Biochemist: The target is a helix-turn-helix protein: MRKISATVAVLRRFRELSGKTQEQIAKETGINKRTVERFESGATAMTVPQMEKYLIALNITHLDLAVALQSGNYAVSKDIESMARMLPAEVRAIHLDYLLKLTKALNKKGT

The starting antibody Fv, numbered sequentially along each chain, is: VH: QVQLQQSGPRLVRPSQTLSLTCAISRDSVGAYGNVWSWIRQSPSRGLEWLGRTVYFNKWYNKYAVSVESRITVNPDTSRNQFTLQLNSVTPEDTALYYCARDLFTFVGGNYFGYWGQGTLVTVSS VL: QSALTQPASVSGSPGQSITISCTGTSSDIGGGDYVHWYQQHPDKAPKVLLYENSKRASGVSSRFSGSKSGNTASLTISGLQAEDQADYHCQSFTDSVTYVFGGGTKLTVL

Folding the sequences together gives this model.
Amino acid sequence: MRKISATVAVLRRFRELSGKTQEQIAKETGINKRTVERFESGATAMTVPQMEKYLIALNITHLDLAVALQSGNYAVSKDIESMARMLPAEVRAIHLDYLLKLTKALNKKGT
Amino acid sequence: QVQLQQSGPRLVRPSQTLSLTCAISRDSVGAYGNVWSWIRQSPSRGLEWLGRTVYFNKWYNKYAVSVESRITVNPDTSRNQFTLQLNSVTPEDTALYYCARDLFTFVGGNYFGYWGQGTLVTVSS
Amino acid sequence: QSALTQPASVSGSPGQSITISCTGTSSDIGGGDYVHWYQQHPDKAPKVLLYENSKRASGVSSRFSGSKSGNTASLTISGLQAEDQADYHCQSFTDSVTYVFGGGTKLTVL
Repeated sequence: MRKISATVAVLRRFRELSGKTQEQIAKETGINKRTVERFESGATAMTVPQMEKYLIALNITHLDLAVALQSGNYAVSKDIESMARMLPAEVRAIHLDYLLKLTKALNKKGT
Repeated sequence: QVQLQQSGPRLVRPSQTLSLTCAISRDSVGAYGNVWSWIRQSPSRGLEWLGRTVYFNKWYNKYAVSVESRITVNPDTSRNQFTLQLNSVTPEDTALYYCARDLFTFVGGNYFGYWGQGTLVTVSS
Repeated sequence: QSALTQPASVSGSPGQSITISCTGTSSDIGGGDYVHWYQQHPDKAPKVLLYENSKRASGVSSRFSGSKSGNTASLTISGLQAEDQADYHCQSFTDSVTYVFGGGTKLTVL
């Protein structure tokens, strides 16, 4: 039985979409390949330092991760996996568009 | 529900470039995390995945090793479509070409829930 | 370059149960990757039948079931009907990065 956190689910998805194998991410993060396999299957929990190495290897920011988590592009359990498949693409796009506009507004103030 | 409509030539001469277009409706090609792929089918090879493009923080492309030196898949957000370009074709590239979208999930993704209608492309002199 | 192995054809009479196999390697099915199944009628695009080894797509009859063990996935059709006559394709990832399909199985009902 697999138990993966929302964070791990999003990181695995980014790895898959980036076209990197588990072996490639293992080399880039310095994490043993077997340990990577266990993270993404839910057999072993990922530490915060290991998560940071994933972010660097995937060339994504904490903001990119937060946007993915907020958009409903994650799974926290078998139940959320089923729920994520039920969301229409249009609804997901609306949530992401809202978050991107908010991010731009906040960055304008800081520019 | 997303719909995919294909267009492009049905006859291409050897050594030329095969170009096909997949127009998307009821979704956006640039929608976060949607995976847009090209797949072909022939009697000798069956279904063969060729490549895909996807947007999350930027556009990411991946191509099958067998064609990676000759293929490009490009999104076009202004026309809401994505294209296939396959260079230097030979008769072995004769096939029924499909565009498809990976059905979005965090877990168990990597399958195609939506397909275009197909375009039979013949590569012949 | 790698492909999943399916039988080229399978046949059965109405009411029977049939099974279509899909065999891969430790780099795809045996590595824990999900297997998905597509049904394709003549002159139509494939459509997803089963996903994630055994989950039925919307509108798919409970006569269709799937399983996976080791390097092999199986699609079982019980109570075979004439409209089940089609091509069936399995699909997974290889090395968790690229999509890989089986060669396809032609099911003949009679």

Structural biologist: All structures and outcomes here are computed predictions, not laboratory measurements.

Biochemist: Trial 1 pairs H:Y32K in the heavy chain with L:K55V in the light chain. What happens?

Structural biologist: The starting antibody has no reliable placement, so its contacts are unknown. The pair is predicted to be tolerated, without gain. Placement stays uncertain, and the parent sequence is unchanged.

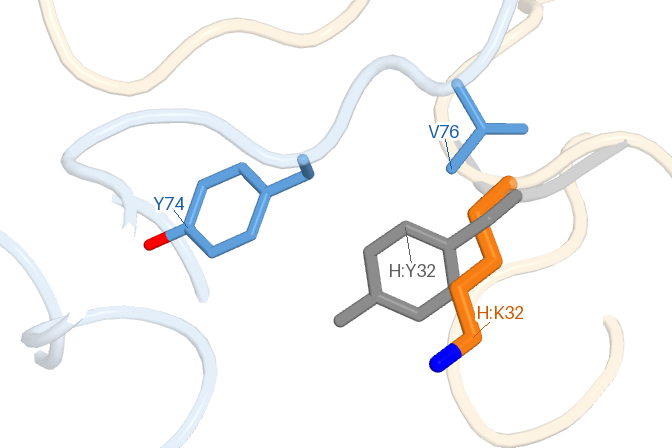
H:Y32K near target Y74 and V76, with the old binder overlaid on the new pose, the old side chain gray, the new orange and target residues blue. Dashes in these pictures mark polar contacts in a single prediction; the text follows the consensus of the predictions, so the two can differ.

Biochemist: What about H:R52G with H:F56H, in CDR-H2?

Structural biologist: They come out behind in the prediction. Neither version docks convincingly, so contacts cannot explain why.

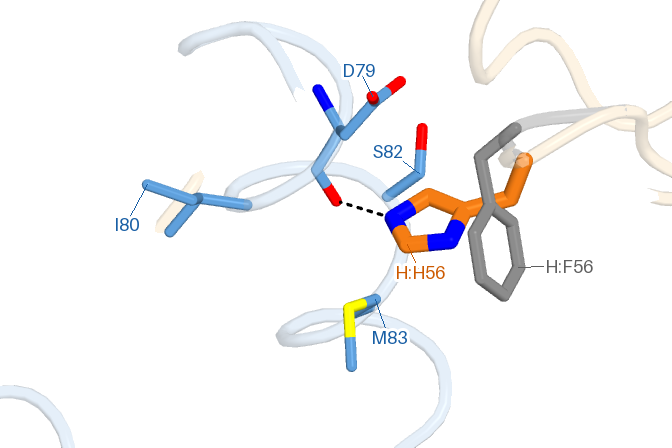
Overlay of H:F56H near target I80 and M83.

Biochemist: And H:V54F with L:V97L?

Structural biologist: Enlarging both valines is predicted to be damaging, again with no dependable interface to interpret.

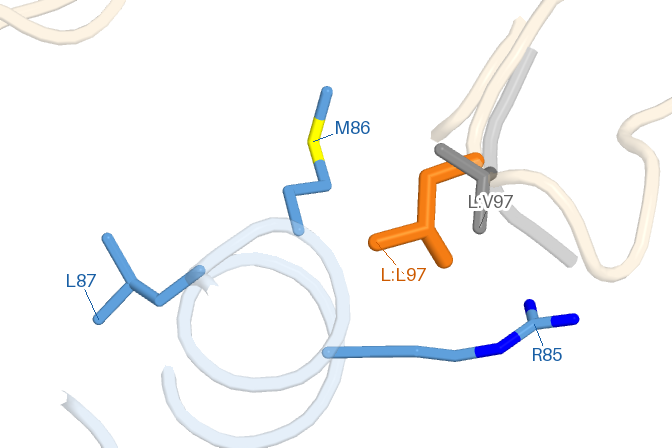
Overlay of L:V97L near target R85, M86 and L87.

Biochemist: Trial 4 combines H:F106L in CDR-H3 with L:V97Y in CDR-L3.

Structural biologist: This variant falls behind in the prediction, and its placement is unresolved too.

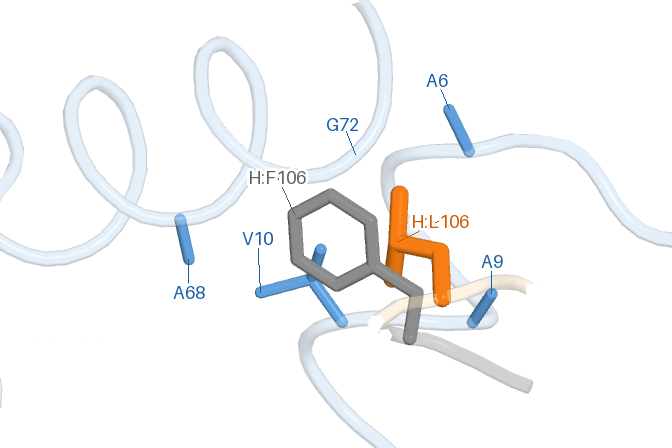
Overlay of H:F106L near target V10 and A68.

Biochemist: How about H:V54L with L:V97L?

Structural biologist: The prediction puts it behind, for no visible reason. The starting design remains the parent sequence.

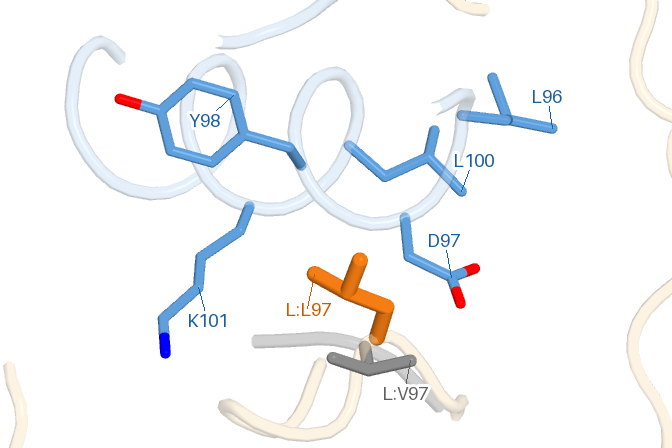
Overlay of L:V97L near target D97 and L100.

Biochemist: Trial 6 makes H:F106W and H:N110L, both in CDR-H3.

Structural biologist: Neither old residue has assignable contacts. The pair comes out far ahead in the prediction and enters the parent sequence. In a now credible pose, H:W106 nestles against target V10, R13, F14, A68 and Y74, while H:L110 meets target R13. The broad indole probably anchors the loop on this largely hydrophobic patch, though either mutation could contribute.

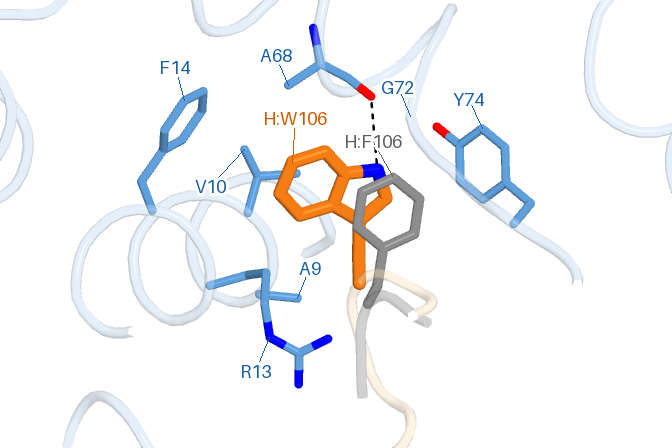
H:F106W among target V10, R13, F14, A68 and Y74.

Biochemist: What do H:Y32M and H:G109W do?

Structural biologist: H:Y32 grazes target F14 and D64, and H:G109 grazes target R13. Replacing them is predicted to be damaging. H:M32 meets target L96, while H:W109 contacts target E16 and L17 and hydrogen-bonds to the glutamate. The antibody sits differently, so these contacts may come at the expense of a better arrangement.

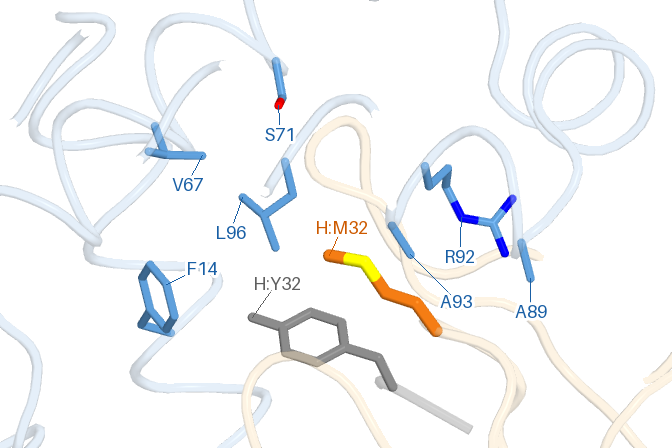
H:Y32M with target F14 and L96.

Biochemist: Trial 8 brings H:Y60H and H:T105V.

Structural biologist: H:Y60 rests on target S18 and hydrogen-bonds to the target's L58 backbone. H:T105 touches target N73 and Y74, its backbone bonding to target R13. The variant comes out behind in the prediction. The pose moves, and of those interactions only the S18 contact and R13 bond survive, which may explain the decline.

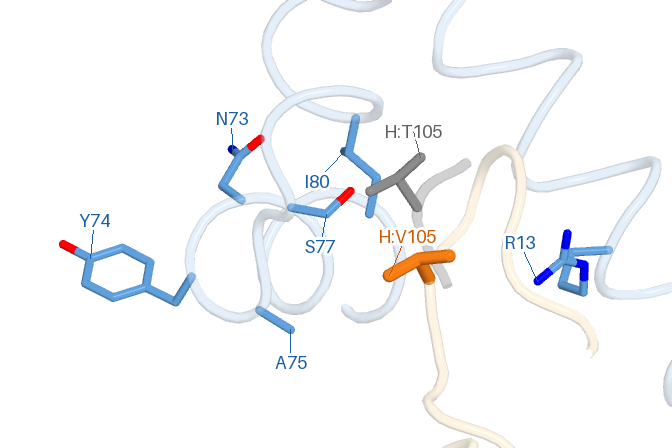
H:T105V near target R13, N73 and Y74.

Biochemist: And L:V97L by itself?

Structural biologist: The valine lies against target E16 and G19. Leucine is predicted to be severely damaging. It additionally reaches target K20 and T21, but H:K62 loses its hydrogen bond to the target's G19 backbone. The longer side chain probably crowds this loop, so touching more residues need not mean fitting better.

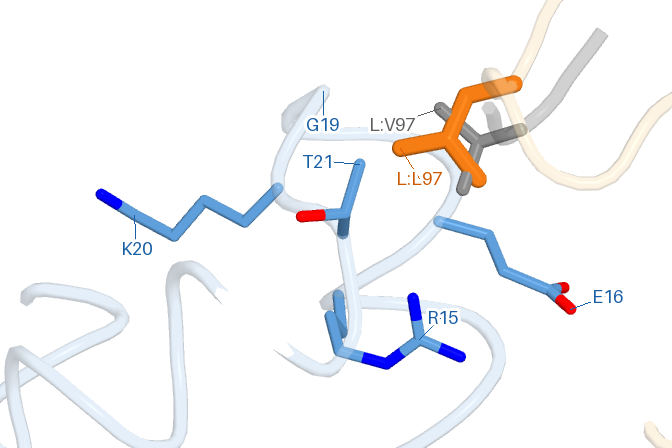
L:V97L beside target E16, G19, K20 and T21.

Biochemist: Trial 10 introduces H:V35F and H:R52F.

Structural biologist: H:V35 brushes target L17, and H:R52 hydrogen-bonds to the target's E16 backbone. The prediction places this pair far behind. Both rings meet target L17, but the pose moves and the arginine's bond disappears, as do bonds from H:N57 and H:Y60 to the target backbone. Added bulk seems a poor trade for these polar interactions.

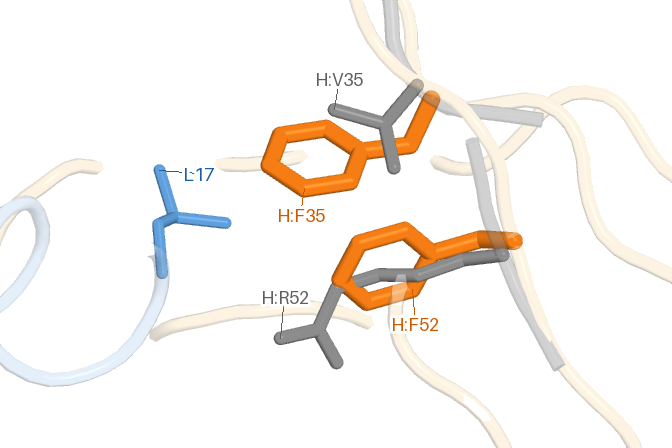
Overlay of H:R52F and H:V35F around target L17.

Biochemist: What about H:Y32N with H:G108A?

Structural biologist: H:Y32 lightly contacts target F14 and D64, while the H:G108 backbone hydrogen-bonds to target R13. The mutations are predicted to be highly damaging, and no trustworthy pose remains. CDR-H3 may need glycine's conformational freedom, although losing the tyrosine could also matter.

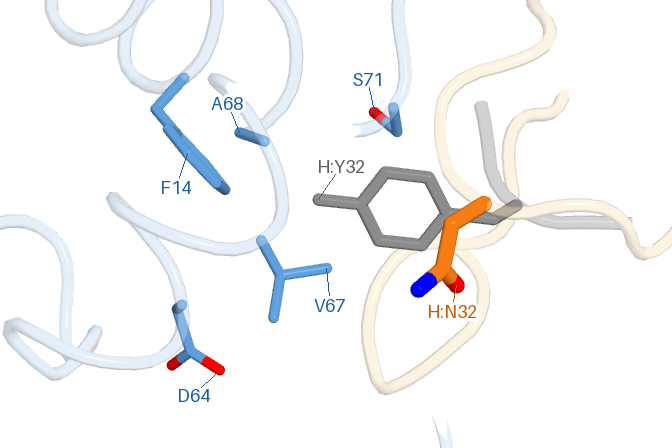
H:Y32N with target F14 and D64.

Biochemist: Trial 12 has H:W106F and H:Y111V.

Structural biologist: H:W106 occupies the patch around target V10 and F14, whereas H:Y111 has no consistent target contact. This comes out far behind in the prediction. H:F106 only skims target A9 and N73, the pose slips, and H:Y60, H:K62 and H:F104 lose interactions. That fits tryptophan being an anchor, but H:Y111 might also support the loop internally.

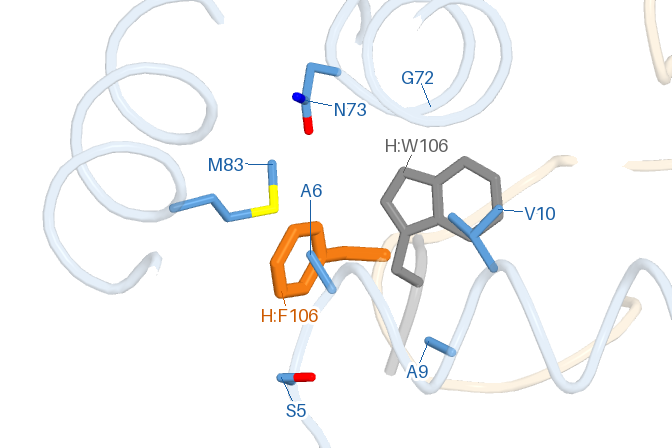
H:W106F near target A9, V10 and N73.

Biochemist: How does H:G33L fare, in CDR-H1?

Structural biologist: The glycine makes no lasting contact with the target. Leucine is predicted to be advantageous and joins the parent sequence. With some movement of the pose, it settles against target F14, plausibly covering hydrophobic surface that glycine cannot reach.

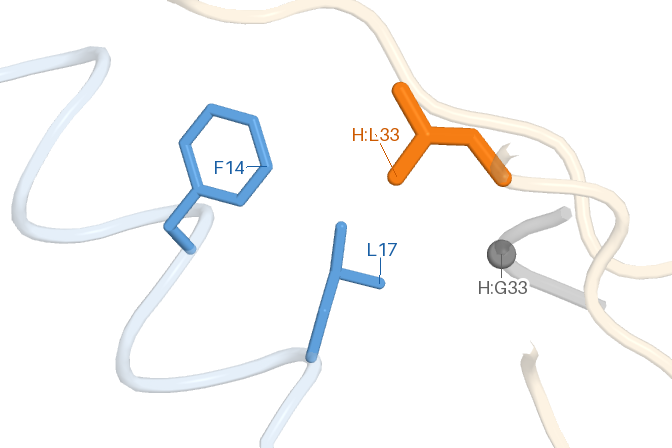
H:G33L beside target F14 and L17.

Biochemist: Trial 14 combines H:Y60F and H:V107S.

Structural biologist: In the current parent sequence, H:Y60 touches target S18 without its earlier hydrogen bond, and H:V107 just reaches target A9. The pair comes out ahead in the prediction, and both are kept. Those contacts persist as the pose adjusts. H:N57 gives up a bond to the target's L58 backbone and packing against target N59, but bonds to target D64. H:R52 now leans on target L17, and H:K58 on target N59. The benefit may lie in this resettling, and neither mutation can be credited alone.

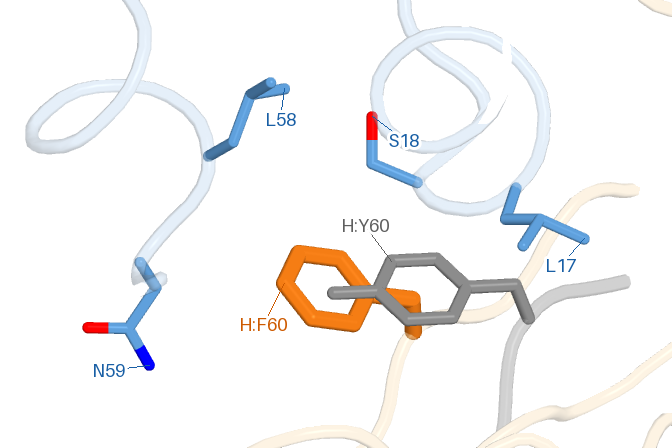
H:Y60F near target S18, L58 and N59.

Biochemist: What happens with H:F56L and H:G108V?

Structural biologist: H:F56 lies against target F14, L17, S18 and I60, and H:G108 has its backbone bond to target R13. The change is predicted to be strongly damaging. H:L56 misses target I60, while H:V108 loses the bond and meets target R12. In the shifted pose, H:Y32 gains other contacts, but both it and H:N57 lose their bonds to the target's D64 side chain. A smaller hydrophobe, a less flexible loop or both could be responsible.

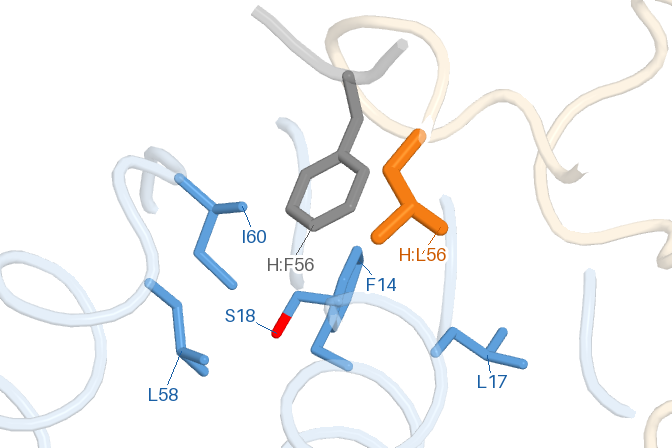
H:F56L among target F14, L17, S18 and I60.

Biochemist: And H:T105L with H:G108I?

Structural biologist: Both old residues hydrogen-bond to target R13 through their backbones. The variant lands far behind in the prediction. Both bonds vanish: H:L105 meets target A75, and H:I108 finds no stable partner. The pose shifts, adding contacts with target F14 and L17 but separating H:K62 from target G19. The bulkier side chains probably distort the loop that holds the arginine.

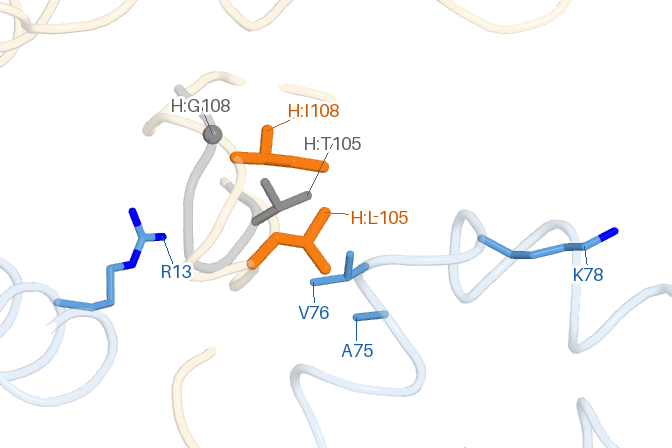
H:T105L and H:G108I near target R13 and A75.

Biochemist: Which design is best overall?

Structural biologist: The one from trial 14, carrying H:G33L, H:Y60F, H:F106W, H:V107S and H:N110L. It comes out far ahead of the start in the prediction, with a confidently modelled interface: VH: QVQLQQSGPRLVRPSQTLSLTCAISRDSVGAYLNVWSWIRQSPSRGLEWLGRTVYFNKWFNKYAVSVESRITVNPDTSRNQFTLQLNSVTPEDTALYYCARDLFTWSGGLYFGYWGQGTLVTVSS VL: QSALTQPASVSGSPGQSITISCTGTSSDIGGGDYVHWYQQHPDKAPKVLLYENSKRASGVSSRFSGSKSGNTASLTISGLQAEDQADYHCQSFTDSVTYVFGGGTKLTVL

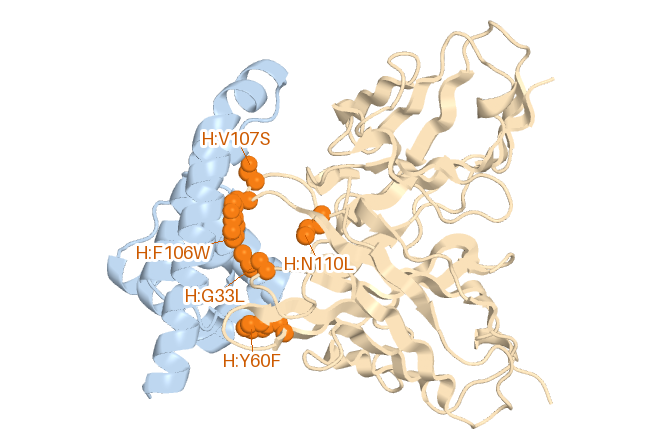
The whole final complex, with the target pale blue, the binder pale orange and side chains that differ from the start as orange spheres.

Biochemist: So what does this target want from a binder?

Structural biologist: The predictions favor hydrophobic cover for the target's helical V10, F14 and L17, supplied by a large aromatic at H:W106, leucine at H:L33 and rings at H:F56 and H:F104. Target R13 is held by backbone bonds from H:T105 and H:G108, with H:L110 alongside.

Around that core, they favor hydrogen-bond donors: H:R52, H:N57 and H:K62 to the target backbone, and H:Y32 and H:N57 to target D64. H:F60 suits target S18 without needing a hydroxyl, and compact L:V97 suits the loop at target G19.

They disfavor lengthening L:V97. With less certainty, because the mutations come in pairs, they also disfavor replacing H:G108, shrinking H:W106 or H:F56, and putting aromatics at H:V35 and H:R52. Extra bulk appears useful where it reaches uncovered hydrophobic surface, and costly where it displaces the surrounding hydrogen bonds.